Designing a minibinder against a Haemophilus phage tail protein

The target was a phage tail protein from Haemophilus, or possibly one domain of it.

Target sequence: MLIHNEVRNEIVTLIKNNIPEIGNVYNGRAFFTSLKQQLPAISVFLDDAECDFKVMGESEWQAELNISIFLPYSEGEPNIDRIAEKVNSLITFTGYRHIQFVRGIQYRYGYDEDNASWMNGTLSYLIEYGRAPIK

The site combined helical residues, among them L14, N18, K86, S89, L90, T92 and F93, with a loop running from T94 to R97 and strand residues Q100 and V102.

The starting design, a helical minibinder of 65 residues: VSEFAKEFFTSKVKNGDEDTRIRMVERAFQMGFDELQDIAEDVLENHPASEKLIKRFEELKELRQ

Structure prediction before any mutation:
């Protein structure tokens, strides 16, 4: 649905404009073909989007917003944490166009199990969004 | 509130378009961020602002009580 893409794109644009050291910000789950060219990277994706149709003429959505920060494995957790603090600041303090509620729910480290070539940190938020009228 | 967050907020309230400036001000009051509310007040006192933006800011200040 277009609203889900609009929400992801607002986050992607926010990150691109305010954390320029991340060269690649993906709308959706990242796919890596060249780590040297693609890292550092951020992936913005939604999970478990649910709709509440109780509101006449408007769809209200709840979803898990995931923002995954990928660095070369050698960078380590402190470097991921530094970028994650910047991301969390942006997510927390921005005046959103479509998102009506944001609450952080999790931060998890992940590692490339196959090749030990990258690691990530994933910030997860509960979000509520919709096409509520803007005065 | 981190220095990064303050710089981001200030830039958007000062240099954003009218809709962006309004949404940033609204966010500061929605979340109860006193420090960001003070930043918004200073920016609006020292830089051009539309009547709509000023009205919204004053409205939000009144509701804070």
């Amino acid at each position: 649905m277009l609203i889900h893409n609009e929400v992801r794109n607002e986050i992607v644009t926010l990150i691109k404009n305010n954390i320029p050291e991340i060269g690649n910000v993906y709308n959706g789950r990242a796919f890596f073909t060249s780590l040297k060219q693609q890292l550092p990277a951020i992936s913005v994706f939604l999970d478990d989007a649910e709709c509440d149709f109780k509101v006449m003429g408007e769809s209200e959505w709840q979803a898990e917003l995931n923002i995954s920060i990928f660095l070369p494995y050698s960078e380590g957790e402190p470097n991921i944490d530094r970028i994650a603090e910047k991301v969390n600041s942006l997510i927390t303090f921005t005046g959103y166009r479509h998102i009506q509620f944001v609450r952080g729910i999790q931060y998890r480290y992940g590692y490339d199990e196959d090749n030990a070539s990258w690691m990530n940190g994933t910030l997860s938020y509960l979000i509520e969004y919709g096409r509520a009228p803007i005065k | 509130v981190s220095e990064f967050a303050k710089e981001f907020f200030t830039s958007k309230v000062k240099n954003g378009d009218e809709d962006t400036r309004i949404r940033m001000v609204e966010r500061a009051f929605q979340m109860g961020f006193d420090e960001l509310q003070d930043i918004a007040e200073d920016v609006l006192e020292n830089h051009p602002a539309s009547e709509k933006l000023i009205k919204r800011f004053e409205e939000l200040k009144e509701l804070r009580q």

In helix 1 of the binder, F4 rested against target K86, S89 and L90, and F8 against target L14, N18, L90, F93 and T94. From helix 2, R23, M24 and R27 met the target loop. Binder V1, A5, R27, F33 and L36 also gathered around target F93.

Every structure here was predicted, and every verdict on binding came from scoring those predicted interfaces, with nothing measured. A script chose the mutations, and each candidate was built from the running best and compared with it.

Candidate 1. R23K and F33I came together. Binder R23 had hydrogen-bonded to the backbone of target G95 and lain against G95 and R97, despite sharing a positive charge with R97. Binder F33, in a loop, had touched target T92 and F93. Computed binding went down sharply, and the model could not place the binder reliably. Lysine keeps arginine's charge but lacks its flat guanidinium group, which may have mattered, although either mutation could have been responsible. The starting design stayed.

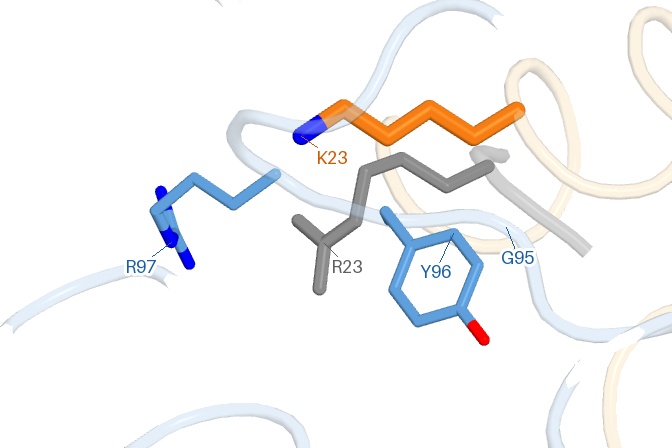
R23K beside target G95, Y96 and R97, with the old side chain in gray, the new one in orange and the target's residues in blue. In every panel, a dashed line is a polar contact in that particular model; the text follows the consensus of the predictions, so the two can differ.

Candidate 2. F33N alone put a small polar amide in place of the ring that had touched target T92 and F93. This design was predicted to bind more tightly, and it became the running best. Binder N33 only grazed target F93, but binder M31 now settled against that residue. Removing the bulky ring may have let the end of helix 2 fit more closely, with asparagine comfortable in the adjoining loop.

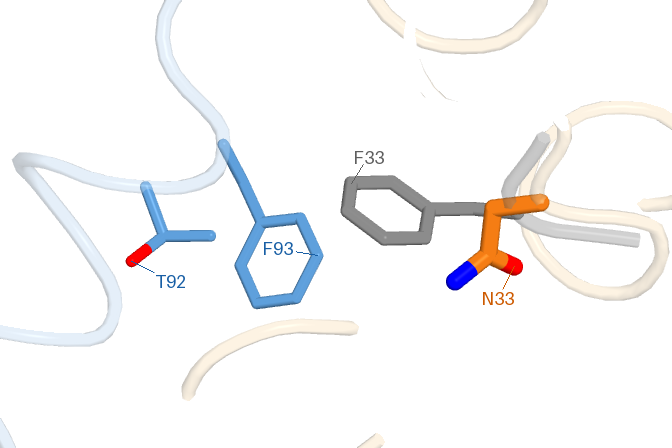
F33N with target T92 and F93.

Candidate 3. A5E was paired with Q30V. Binder A5, in helix 1, had sat against target F93, while binder Q30, in helix 2, had hydrogen-bonded to the backbone of target Q100. The predicted effect was strongly negative, and no dependable binding mode emerged. Glutamate may have been too large and too charged for a spot beside an aromatic ring, and valine's side chain cannot form hydrogen bonds. The two effects could not be separated.

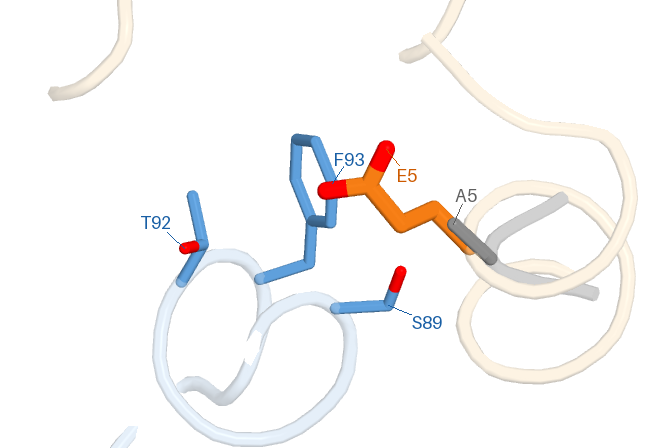
A5E, laid onto the earlier design's pose, with target S89, T92 and F93.

Candidate 4. R23Y replaced the binder arginine that had reached the backbone of target G95 and leaned on R97. By the model, this candidate was much less likely to bind, and its position on the target was uncertain. Tyrosine removed the pairing of like charges, but it is stiffer and presumably could not reproduce the backbone hydrogen bond. That suggested arginine's contacts were worth more than any repulsion cost.

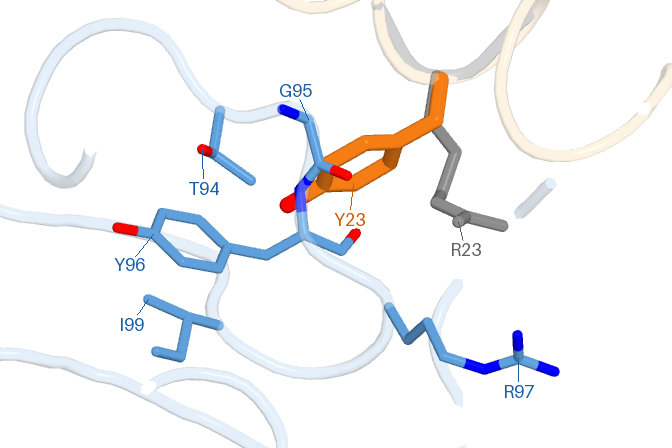
R23Y, overlaid on the earlier pose, near target T94, G95, Y96 and R97.

Candidate 5. A5D and M31T changed binder residues in helices 1 and 2, both of which had touched target F93. The pair underperformed badly in silico, leaving no trustworthy pose to inspect. Aspartate brought a charge next to the ring and is a poor helix former, while threonine offered less nonpolar surface than methionine. Either might explain the loss, though this was another setback involving an acid at binder position 5.

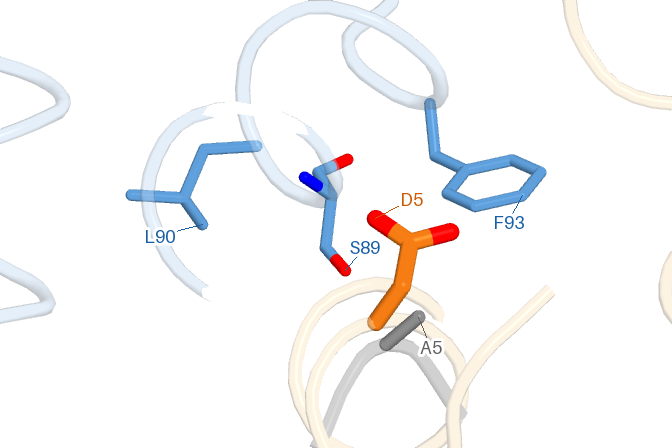
A5D, placed on the earlier pose, with target S89, L90 and F93.

Candidate 6. R27W altered a helix 2 residue that had hydrogen-bonded to the backbone of target T92 and stretched along F93, T94 and G95. Predicted binding was far weaker, and the model failed to settle on a complex. Arginine can lay its flexible stem along a surface and still donate a hydrogen bond at its tip. A broad, rigid indole probably could not do both here.

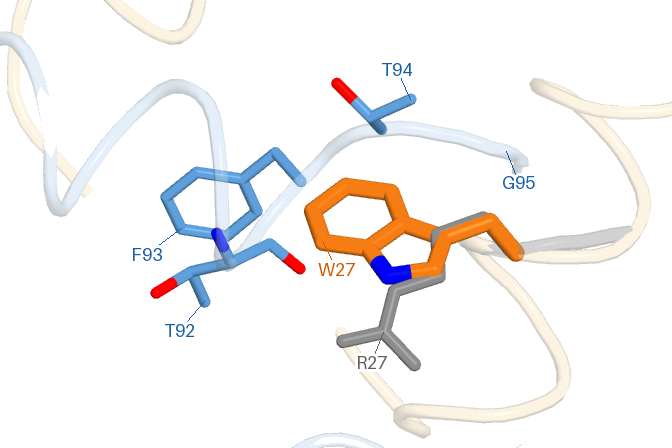
R27W, superimposed on the earlier pose, with target T92, F93, T94 and G95.

Candidate 7. E26D and M31E both lay in helix 2. Binder E26 had made no lasting contact with the target, and M31 had rested on target F93. Computed binding went up, and both mutations were carried into the new running best. D26 likewise had no stable partner, while E31 still touched F93, presumably through the nonpolar part of its side chain. The contacts did not explain the gain.

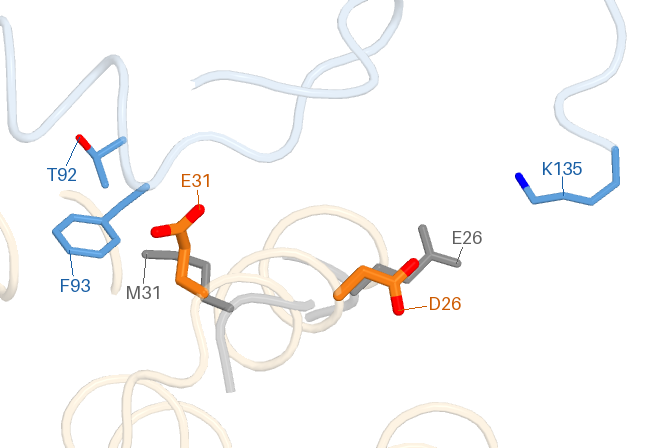
M31E and E26D with target T92, F93 and K135.

Candidate 8. F8N changed the helix 1 phenylalanine that had nestled among target L14, N18, L90 and T94. The model judged binding much less likely and offered no reliable placement. A small polar amide would leave the target's leucines poorly covered, so the likely cause was the loss of a hydrophobic anchor.

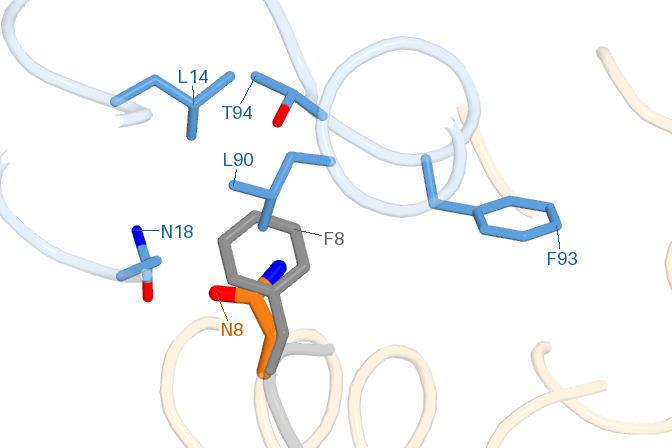
F8N, laid onto the earlier pose, among target L14, N18, L90, F93 and T94.

Candidate 9. S2N was combined with E31V. Binder S2, near the amino terminus, had only brushed target S89, and binder E31 had lain against target F93. The candidate outperformed the running best in silico and took its place. N2 now hydrogen-bonded to target S89, V31 kept the contact with F93, and binder R27 picked up a contact with target G95 again. Asparagine's longer reach and valine's nonpolar surface were both plausible contributors, but neither was tested alone.

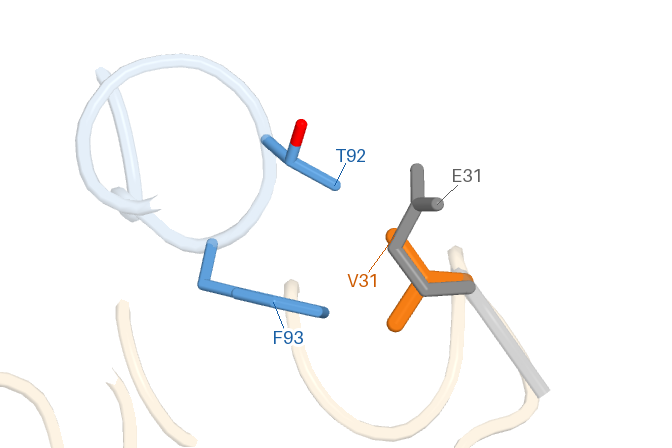
E31V next to target T92 and F93.

Candidate 10. D26E and Q65N each changed an outlying binder side chain by one methylene. D26 had by now been just within reach of target K135, and Q65, at the carboxyl terminus, had no regular partner. Computed binding was essentially unchanged, so the running best stood. Neither new residue held a contact. This hinted that position 26 mattered little, and that the gain in candidate 7 may have owed more to position 31.

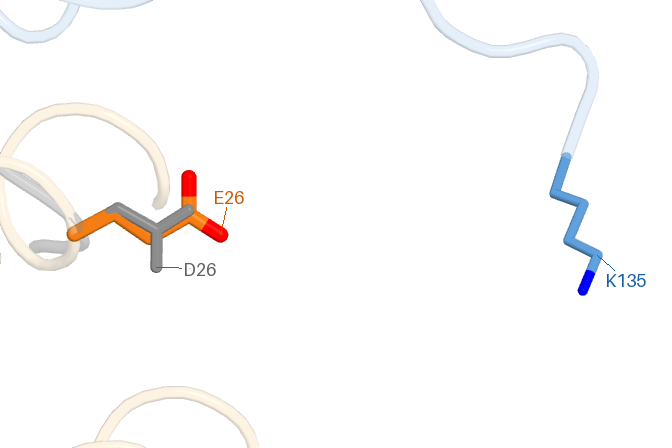
D26E with target K135.

Candidate 11. S11K arrived with N33A. Binder S11, in helix 1, had not engaged the target, and N33 had skimmed target F93. The predicted effect was large and negative. Yet K11 stayed clear of the target and A33 skimmed F93 as before, so the contacts gave no explanation. Asparagine can adopt backbone shapes that alanine favors less and may have supported the binder's loop, but the added lysine could not be excluded.

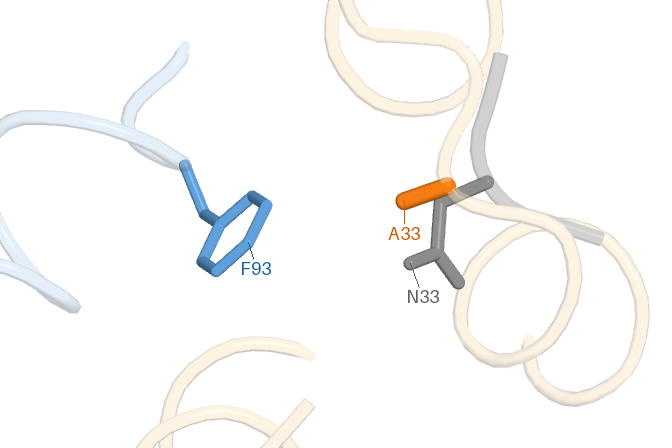
N33A near target F93.

Candidate 12. V1L enlarged the binder's first residue, which had leaned on target F93. This candidate was predicted to bind more weakly and was set aside. L1 still touched F93, so no lost contact accounted for the drop. Perhaps the compact valine simply fitted the space beside the ring better.

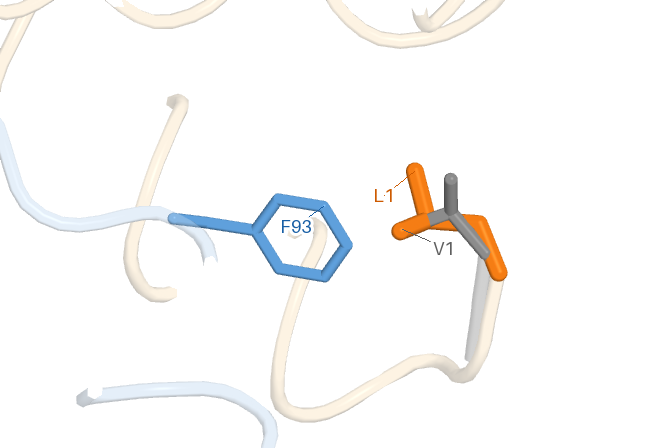
V1L against target F93.

Candidate 13. M24S was accompanied by K55R. Binder M24, in helix 2, had packed against target T94, whereas K55, in helix 4, had no steady contact with the target. Computed binding fell steeply, and the model lost confidence in the pose. Serine was probably too short to cover T94, making it the stronger suspect, although this pair alone could not establish that.

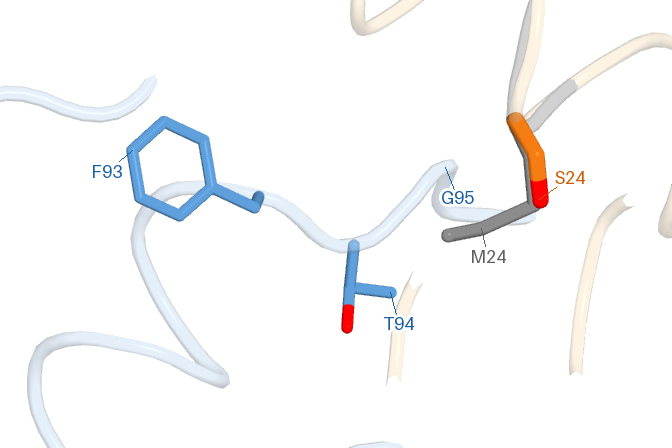
M24S, overlaid on the earlier pose, with target F93, T94 and G95.

Candidate 14. N33A was paired this time with L44I. Binder N33 had made only glancing contact with target F93, and L44, in helix 3, had made no lasting contact at all. By the model, binding became far less likely, with no convincing arrangement of the two chains. Isoleucine's branching might have disturbed the binder's fold. Still, N33A was shared with candidate 11, which suggested that asparagine offered something beyond small size.

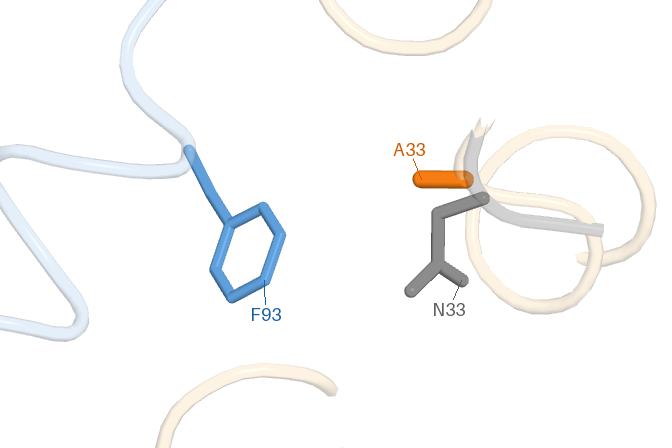
N33A, placed on the earlier pose, beside target F93.

Candidate 15. F9W and V31Y both introduced larger aromatic side chains. Binder F9, in helix 1, had been at the fringe of target F93, and V31 had sat against it. The candidate underperformed by a wide margin in silico. W9 remained at the fringe, while Y31 touched target T92 and F93 and hydrogen-bonded to the backbone of V102. The added contacts thus did not explain the result; either ring may have strained the surrounding packing.

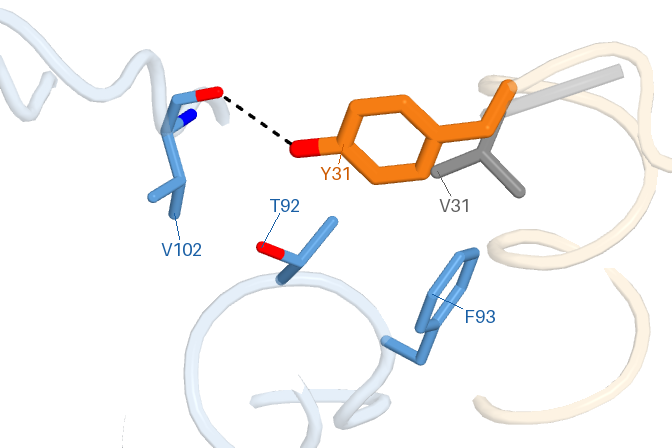
V31Y with target T92, F93 and V102.

Candidate 16. Q37I and K55R changed residues in binder helices 3 and 4, neither of which had held on to the target. The predicted effect was roughly neutral, and the running best was retained. I37 and R55 also stayed out of the interface. The apparent tolerance of K55R pointed further toward M24S as the trouble in candidate 13.

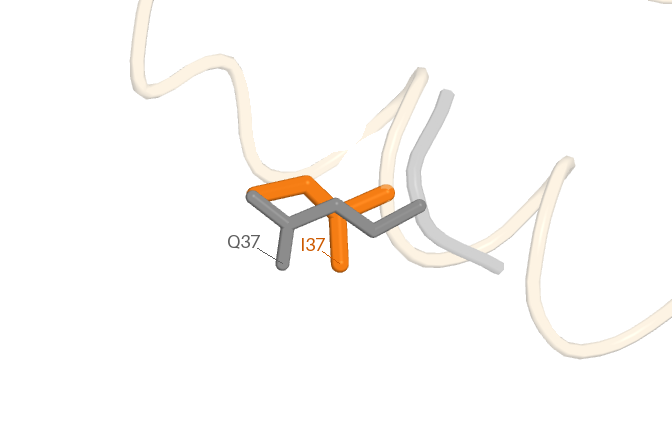
Q37I, with no target residue close enough to be drawn.

Candidate 17. R23Q and M24H changed neighbors in helix 2. Binder R23 had hydrogen-bonded to the backbone of target G95 and touched R97, and M24 had covered target T94. The design was predicted to bind much more weakly, and its docking was unresolved. Glutamine has less reach than arginine, and histidine is more polar and less pliable than methionine. Either or both could have loosened the hold on the target loop.

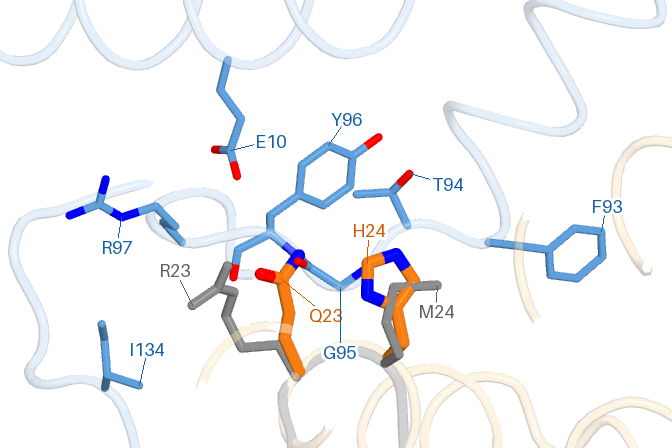
R23Q and M24H, superimposed on the earlier pose, with target F93, T94, G95, Y96 and R97.

Candidate 18. M24S on its own shortened the binder side chain that had rested on target T94. Computed binding dropped a long way, again without a credible pose. This mutation was therefore enough to account for the loss in candidate 13. Methionine's long nonpolar chain probably filled a space against T94 that serine left open.

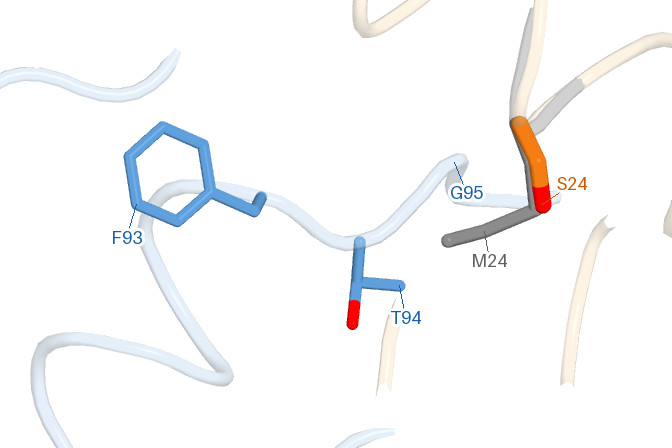
M24S, laid onto the earlier pose, near target F93, T94 and G95.

The overall best was candidate 9, which differed from the start by S2N, E26D, M31V and F33N. It was predicted to bind far more tightly than the starting design, and the model was confident in its interface.

Final sequence: VNEFAKEFFTSKVKNGDEDTRIRMVDRAFQVGNDELQDIAEDVLENHPASEKLIKRFEELKELRQ

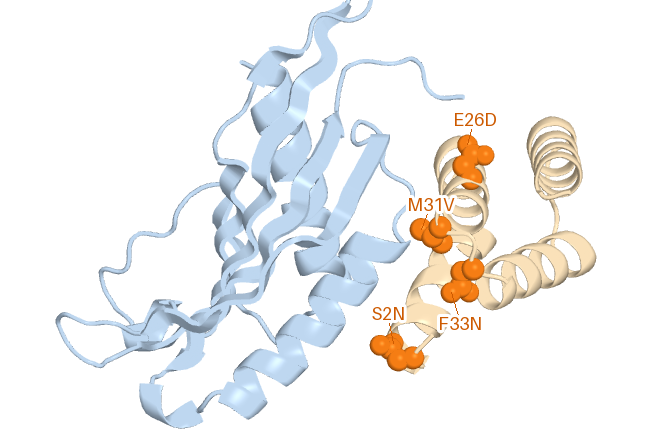
The whole final complex, with the target in pale blue, the binder in pale orange and the side chains that differ from the start as orange spheres.

What did this target want from a binder? The predictions favored a large hydrophobic side chain at binder position 8, against target L14 and L90, and a long nonpolar one at position 24, over target T94. They favored arginines at 23 and 27, hydrogen-bonding to the backbone of target G95 and T92, even with target R97 close by. A single substitution at each of these positions caused a large predicted loss. Binder F4 and L36 also contributed nonpolar contacts but were never varied.

Around target F93, the predictions favored compact nonpolar residues, binder V1, A5 and V31, with asparagine in the loop at 33. At the edges, binder N2 hydrogen-bonded to target S89 and Q30 to the backbone of target Q100. The evidence for positions 2, 5, 30 and 31 came only from paired mutations. Binder positions 26, 37, 55 and 65 appeared tolerant of the changes tried.

The predictions argued against small polar residues at binder positions 8 and 24, aromatic replacements for the arginines, and leucine at position 1. Less certainly, they disfavored acids at position 5, alanine at 33 and larger rings at 9 or 31.